Biochemist: The target is the Pit accessory protein from Parabacteroides sp. PF5-9: MKLNTFFSRIFIPKEDKFYPILSSMSDNILVGSNLLINLTQTADKEDRRSIYKQIKALETKGDGIVGNLFNELNNTFITPFDREDINALGEELDNVLDCITSAAKRVVMYQPNNLPKQSVKLAMLLKDACLLVQSAVNELRTMKKSPKLIKALCTQLHEIENKADNVYELFIIDIFAKEKDGIELIKLKEIMQEIERATDKADSVGKIIKTIIVKYA

The starting design is a 63-residue minibinder: GADEVIDELLDILEELMSSGVATTTSVLAFAQAIRTVRDNGSENGAEIIRQARAVLDQAKADN

Folding the sequences together gives this model.
């Protein structure tokens, strides 16, 4: 028995609007990660403040996108996957950008004499994680067709977090052995900790996406 | 067709991942290749598959 055109329109989910919102969040995060790399390569205090202002503007834009996501969930009867998972994904995407902003804020607040070379290395790993997040988010609409691709992206994302954790741990060993100024040590440790935490949050996005695939793909 | 090309790309990607030689660059390249086939169909599929196999072979050789 064929469904007539009227019934097909009533029963076909039409809610594509969440995927563009999630994609926009992931795009915003990637821009923030690139700005953070620039910040880690910048010694001039005023240039650091300028980069931080750009990152803060992205964080403010991200808050608006998150608000839009939650508002659309409240106004939408049928969602493409579980509301709880859409909420969790949106929140954790926002948390990545919050950590990027927190790292940038500490650079400006503390104005360390020199950022360690490991800060550039961590920021580059974070950019890689953000690229993987963007790719994985963009594959969600087609997750039933290519779940293996999304799984591969999330596996690689976890490997990036492992690398970032190792870079941070080796930095901690090095700075506790070599830095004689305890205040400078604390400044650098807090900055580096927030960058590594951003990679941890990016990996957590991957874990949420893997959960979604298990339910729906 | 496009589905067959995508399935082959996924098989090669699975081997890349299981061999422990994947990089962020290589995994993202596979994502882009699959998107290209999805958007443009299988017209260049044989060439895309050859390129994907070359990436796998090079990654194994570099390890």
């Amino acid at each position: 028995m064929k469904l007539n055109t009227f019934f097909s329109r009533i029963f076909i989910p039409k809610e594509d609007k969440f995927y563009p919102i999630l994609s926009s969040m992931s795009d915003n995060i990637l821009v923030g990660s690139n700005l953070l790399i620039n910040l880690t390569q910048t010694a001039d205090k005023e240039d650091r403040r300028s980069i931080y202002k750009q990152i803060k503007a992205l964080e403010t834009k991200g808050d608006g996108i998150v608000g839009n996501l939650f508002n659309e969930l409240n106004n939408t009867f049928i969602t493409p996957f579980d509301r709880e998972d859409i909420n969790a994904l949106g929140e954790e995407l926002d948390n990545v950008l919050d950590c990027i902003t927190s790292a940038a804020k500490r650079v400006v607040m503390y104005q360390p004499n020199n950022l360690p070379k490991q800060s550039v290395k961590l920021a580059m790993l974070l950019k890689d994680a953000c690229l993987l997040v963007q790719s994985a988010v963009n594959e969600l609409r087609t997750m039933k067709k290519s779940p293996k691709l999304i799984k591969a992206l999330c596996t690689q994302l976890h490997e990036i977090e492992n690398k970032a954790d190792n870079v941070y741990e080796l930095f901690i060993i090095d700075i506790f052995a070599k830095e004689k100024d305890g205040i400078e040590l604390i400044k650098l440790k807090e900055i580096m900790q927030e960058i590594e935490r951003a990679t941890d949050k990016a990996d957590s996005v991957g874990k949420i996406i893997k959960t979604i695939i298990v339910k729906y793909a | 067709g496009a589905d067959e090309v995508i399935d082959e790309l996924l098989d090669i990607l699975e081997e890349l991942m299981s061999s422990g030689v994947a990089t962020t660059t290589s995994v993202l390249a596979f994502a882009q290749a699959i998107r290209t086939v999805r958007d443009n169909g299988s017209e260049n599929g044989a060439e895309i598959i050859r390129q994907a196999r070359a990436v796998l072979d090079q990654a194994k050789a570099d390890n």

Where do they meet?

Structural biologist: Every structure and binding outcome here is computed, not measured. The binder's first two helices lie against a mostly helical site, where the target's hydrophobic L131, L132, L149, A152 and L153 are bordered by polar residues, including E139, T142, S146 and K148. Residues numbered above 100 are the target's; the rest are the binder's. Each trial mutates the best design so far, the template.

Biochemist: In helix 1, I6 grazes S146; in helix 2, R35 has no stable contact. What do I6A and R35K together do to the interaction?

Structural biologist: They loosen it in the prediction. A6 loses touch, K35 brushes E139, and T24's hydrogen bond to Q156 disappears, along with some helix 1 packing. Neither mutation can be blamed alone.

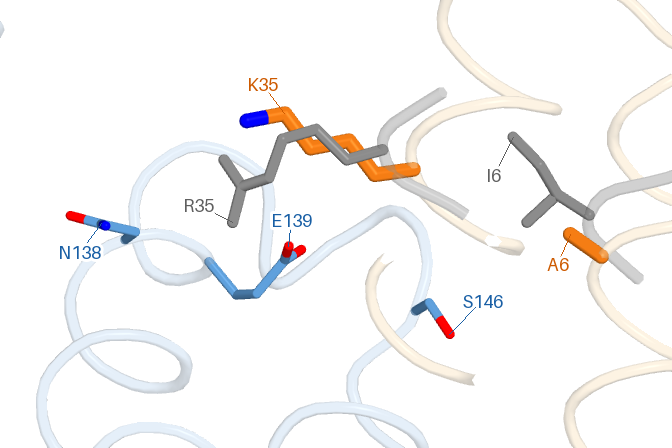
I6A and R35K near N138, E139 and S146, with old side chains gray, new ones orange and target residues blue. Only one of the repeated predictions is pictured each time, with dashes for its possible hydrogen bonds; a bond that most other predictions lack is treated as absent in the text.

Biochemist: L13, in helix 1, rests against L149 and A152. Does L13R enhance binding?

Structural biologist: No, predicted binding falls sharply, and the variant cannot be placed reliably. This hydrophobic patch probably cannot accommodate a long, charged side chain.

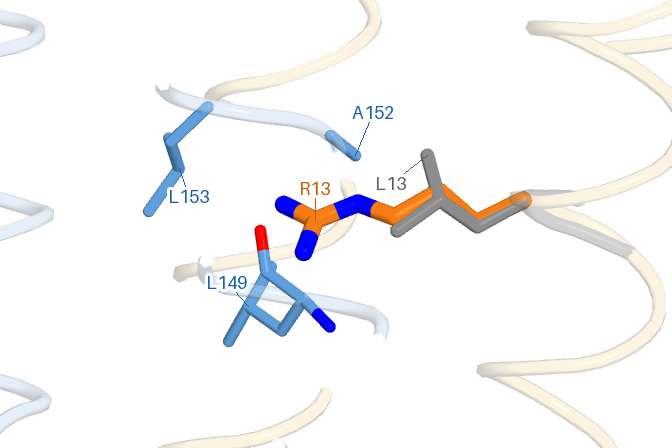
L13R, laid onto the template's pose, with L149, A152 and L153.

Biochemist: I34 meets L149 from helix 2. Would swapping in I34G be an upgrade?

Structural biologist: No, a large predicted downgrade. G34 makes no lasting contact, and V27 loses A152. Glycine removes the hydrophobic side chain and may also destabilize the helix.

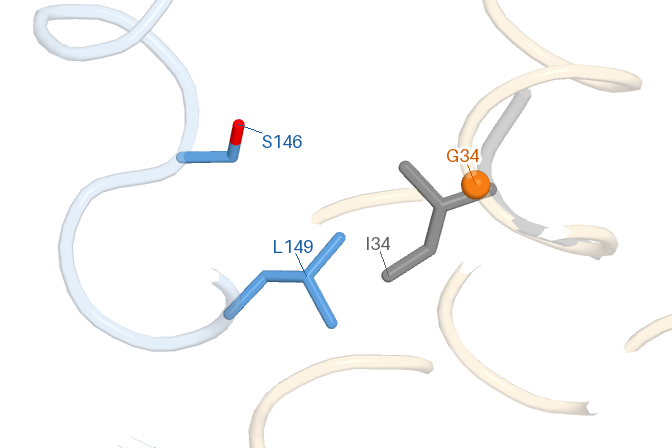
I34G with S146 and L149.

Biochemist: A31, a turn earlier, also touches L149. Would A31V outcompete the template?

Structural biologist: Plausibly not; the models look evenly matched. Valine reaches L153 as well, but L13 loses L149 and T24 loses its hydrogen bond, so gains and losses may cancel.

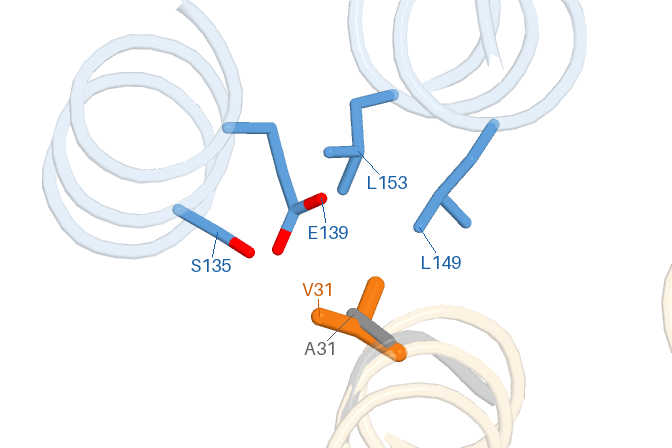
A31V with S135, E139, L149 and L153.

Biochemist: Back to I6, which skims S146. Would the I6E variant lose grip?

Structural biologist: No, its predicted grip stays about the same. E6 brushes K145, while D3 and D11 form salt bridges with K145 and K148, respectively. Such pairs may add little where water competes for the charges.

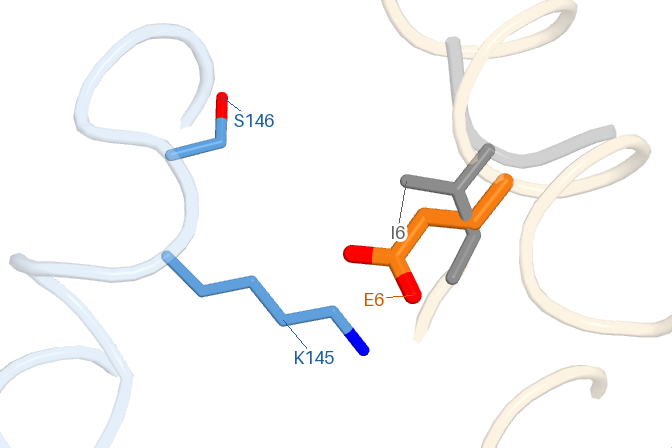
I6E with K145 and S146.

Biochemist: T24, in helix 2, lies against D128 and L132 and hydrogen-bonds to Q156. Would T24Y be expected to raise or lower binding?

Structural biologist: Lower it, the prediction says. Tyrosine keeps that packing, reaches I160 and hydrogen-bonds to D128, while its backbone bonds to Q156. These contacts don't explain the decline, though the ring may be awkwardly large here.

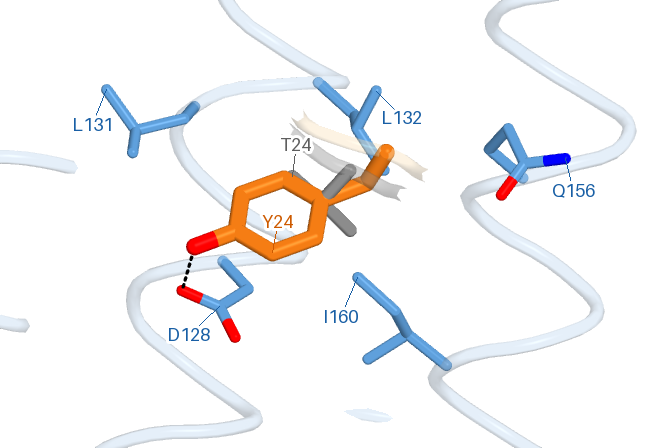
T24Y with D128, L132, Q156 and I160.

Biochemist: E14, in helix 1, lies along K148 and forms a salt bridge with it. What does E14D do?

Structural biologist: Nothing notable; the modelled interaction holds. The shorter aspartate no longer reaches K148 consistently, suggesting this bridge is dispensable.

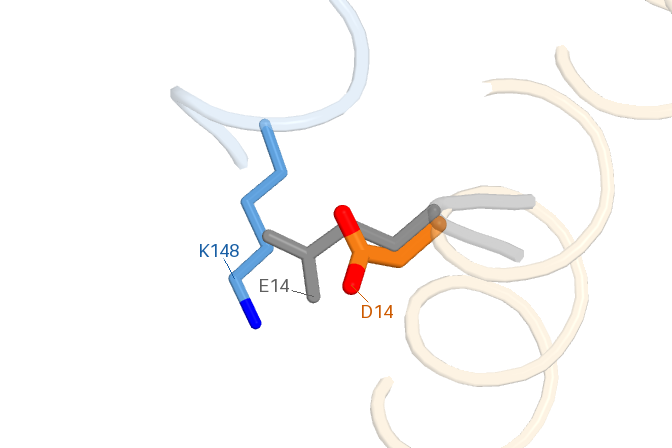
E14D with K148.

Biochemist: L10, in the same helix, leans on L149. Does L10E enhance binding?

Structural biologist: Yes, predicted binding improves, and this becomes the template. E10 settles against S146 and K148 and hydrogen-bonds to the backbone of K148 and L149, while D11 gains a salt bridge to K148. Backbone NH groups at the start of a helix lack their usual partners, so the carboxylate plausibly caps this target helix, which leucine cannot do.

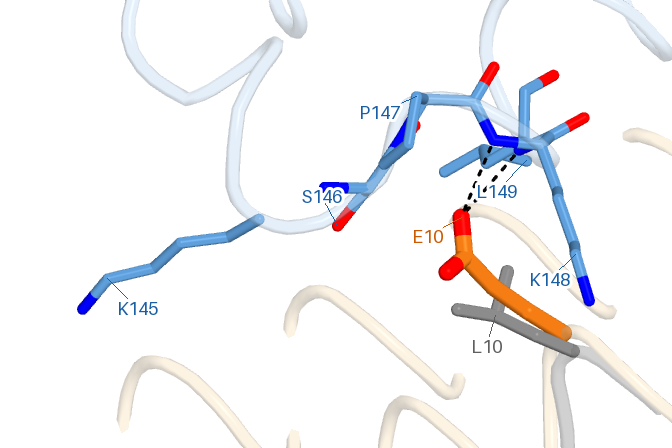
L10E with S146, P147, K148 and L149.

Biochemist: Suppose I34, still against L149, gets the mutation I34K. An upgrade?

Structural biologist: No, a steep computed downgrade. Lysine still touches L149 and adds a salt bridge to E139 and hydrogen bonds to T142 and S146. However, E10 loses its backbone bonds, and R38 its bond to S146. Together with glycine, this suggests the position needs hydrophobic bulk that polar contacts cannot replace.

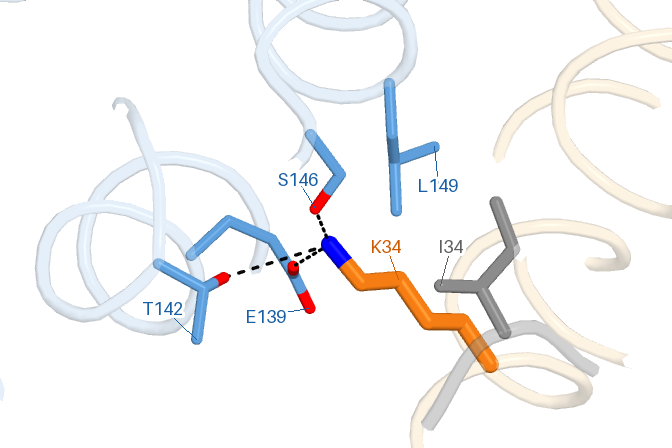
I34K with E139, T142, S146 and L149.

Biochemist: T23, in a loop, just brushes Q156. Would T23S outcompete the template?

Structural biologist: Probably not; they are predicted to be level. Serine touches Q156 just as lightly, so threonine's methyl group seems unimportant.

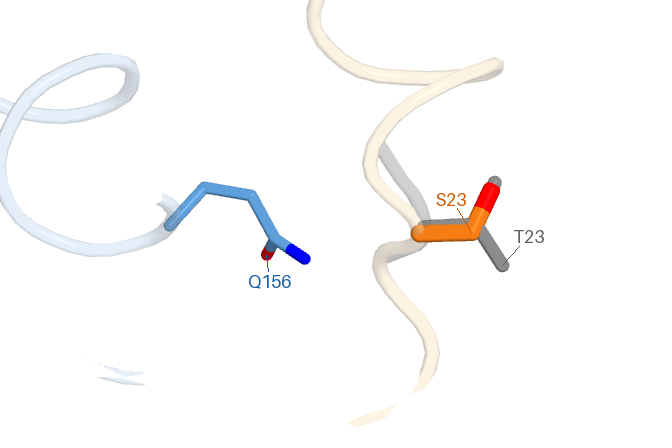
T23S with Q156.

Biochemist: A46, in helix 3, has no regular target partner. Would A46P cost any grip?

Structural biologist: No, the modelled grip is much the same. Proline also stays off the target. It often disrupts helices, but appears tolerated here.

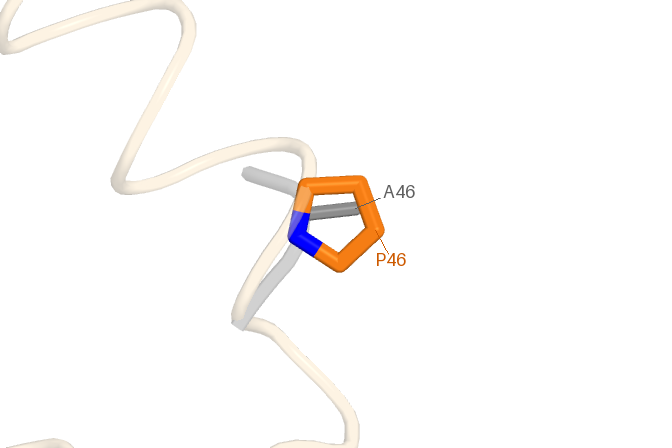
A46P, with no target residue close enough to draw.

Biochemist: Neither L9 nor I12, in helix 1, keeps contact with the target. Would L9I with I12L raise or lower binding?

Structural biologist: Raise it, by the prediction, so both enter the template. Neither new residue engages the target, and E10 actually loses its backbone bonds and S146 contact, so the contacts don't explain the gain. Packing within the binder might, but the mutations' effects cannot be separated.

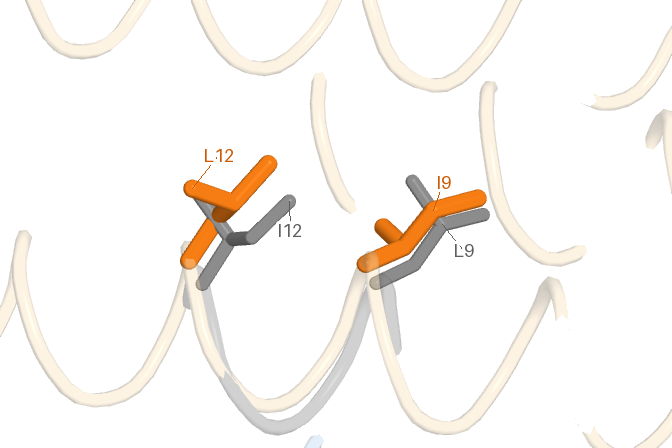
L9I and I12L, with no target residue close enough to draw.

Biochemist: R38, in helix 2, forms a salt bridge with E139, rests on T142 and hydrogen-bonds to T142 and S146. What does R38K do to the interaction?

Structural biologist: It tightens the predicted interaction and is carried forward. Lysine keeps all those contacts, and E10 regains S146 and its backbone bonds. Perhaps the smaller charged group fits more easily beside the target's loop.

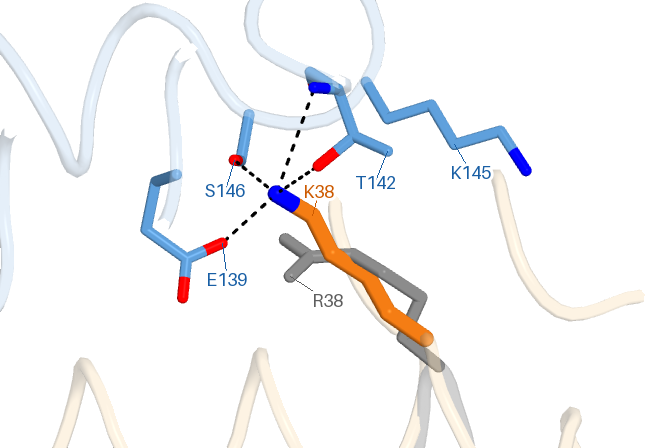
R38K with E139, T142, K145 and S146.

Biochemist: K38 now holds E139, T142 and S146. Does K38L enhance binding?

Structural biologist: No, computed binding is essentially unaltered, and lysine stays. Leucine trades those partners for packing against K145, R35 bonds to T142, and E10 swaps its backbone bonds for one to S146. The polar network seems able to rearrange, making a charge at 38 optional.

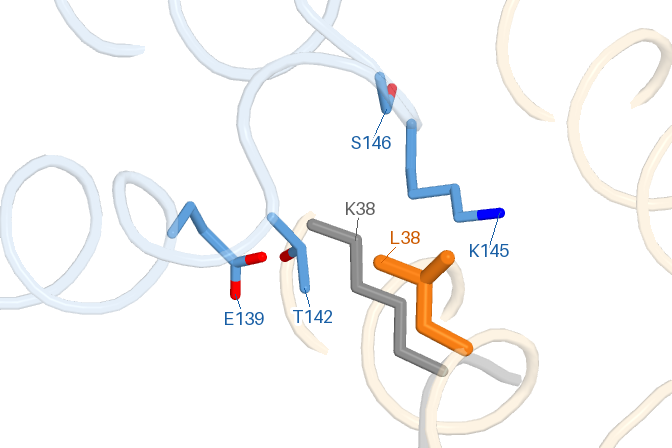
K38L with E139, T142, K145 and S146.

Biochemist: In this template, T24 simply rests on D128 and L132. Would T24V be an upgrade?

Structural biologist: More of a wash, in the models. Valine keeps both and adds I160. It is about threonine's size, so, considering tyrosine's result, compactness may matter more than the hydroxyl.

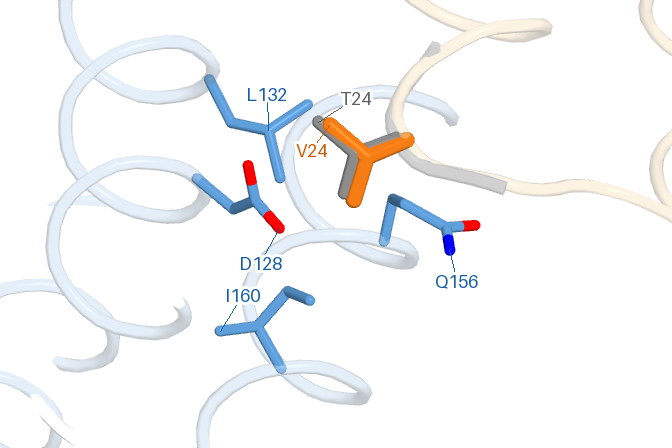
T24V with D128, L132, Q156 and I160.

Biochemist: D11, in helix 1, has its salt bridge to K148. Would D11N outcompete the template?

Structural biologist: Plausibly not; the prediction is roughly a tie. Neutral asparagine only grazes K148, but E10 and E14 still engage that lysine, which may make the bridge redundant.

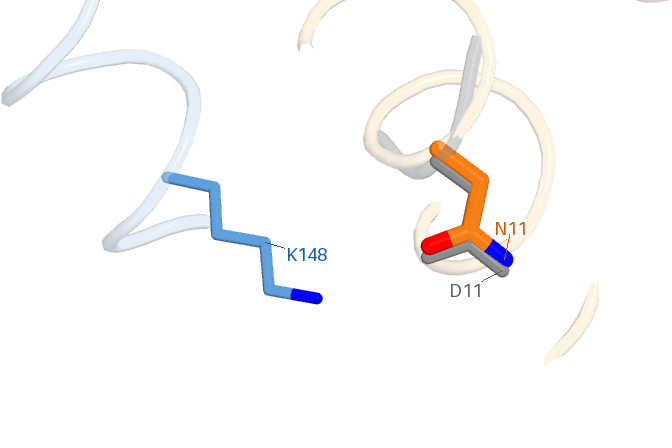
D11N with K148.

Biochemist: M17, further along helix 1, covers A152 and T155. Would the M17N variant lose grip?

Structural biologist: Yes, its grip is predicted to loosen. Asparagine scarcely reaches A152 and loses T155. It is probably too short and polar to cover this surface, despite new contacts from T24 to Q156 and I34 to S146.

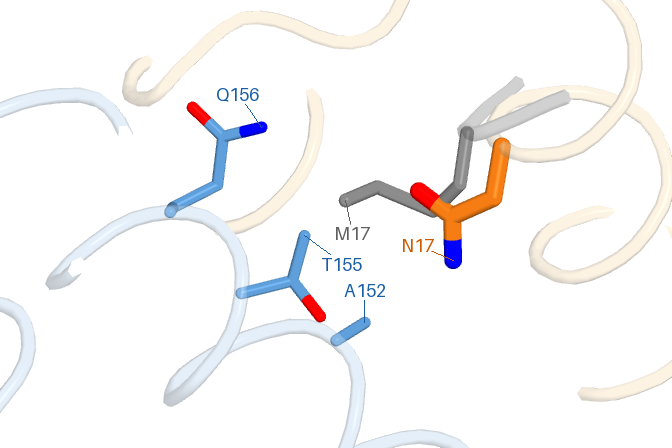
M17N with A152, T155 and Q156.

Biochemist: Neighbouring S18 has no stable target contact, while K38 engages E139, T142 and S146. Would S18D with K38R raise or lower binding?

Structural biologist: Lower it, the models suggest. D18 stays off the target and arginine keeps lysine's partners, but E10 again loses S146 and its backbone bonds. That fits the earlier preference for lysine over arginine, though S18D may contribute.

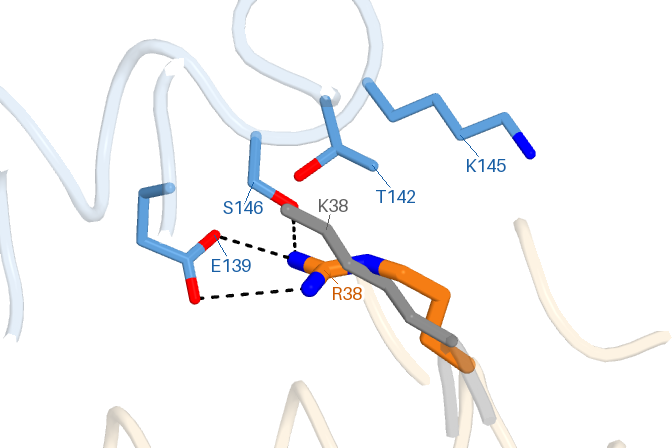
K38R with E139, T142, K145 and S146.

Biochemist: Which design comes out best overall?

Structural biologist: The one carrying L9I, L10E, I12L and R38K, predicted to bind far better than the start: GADEVIDEIEDLLEELMSSGVATTTSVLAFAQAIRTVKDNGSENGAEIIRQARAVLDQAKADN

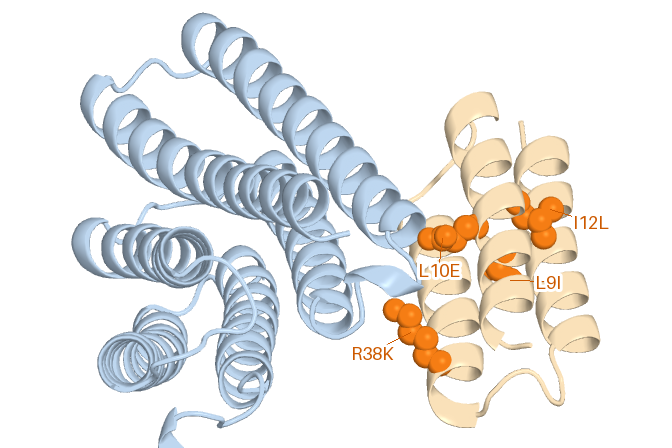
The final complex, with the target pale blue, the binder pale orange and side chains that differ from the start as orange spheres.

Biochemist: So what does this target want from a binder?

Structural biologist: The predictions favor a hydrophobic face over the target's L149 and A152, carried by the binder's L13, I34 and M17. V27, L28 and A31 complete that face, with valine tolerated at 31. At the rim, they favor glutamate at 10, beside the backbone of K148 and L149, a compact threonine or valine at 24, and lysine or leucine over arginine at 38. Away from the interface, they favor I9 and L12 as a pair. The salt bridges from 11 and 14 each look dispensable.

They argue against positive charge at 13 or 34, glycine at 34, a short polar residue at 17 and a bulky ring at 24, even where the substitution adds hydrogen bonds.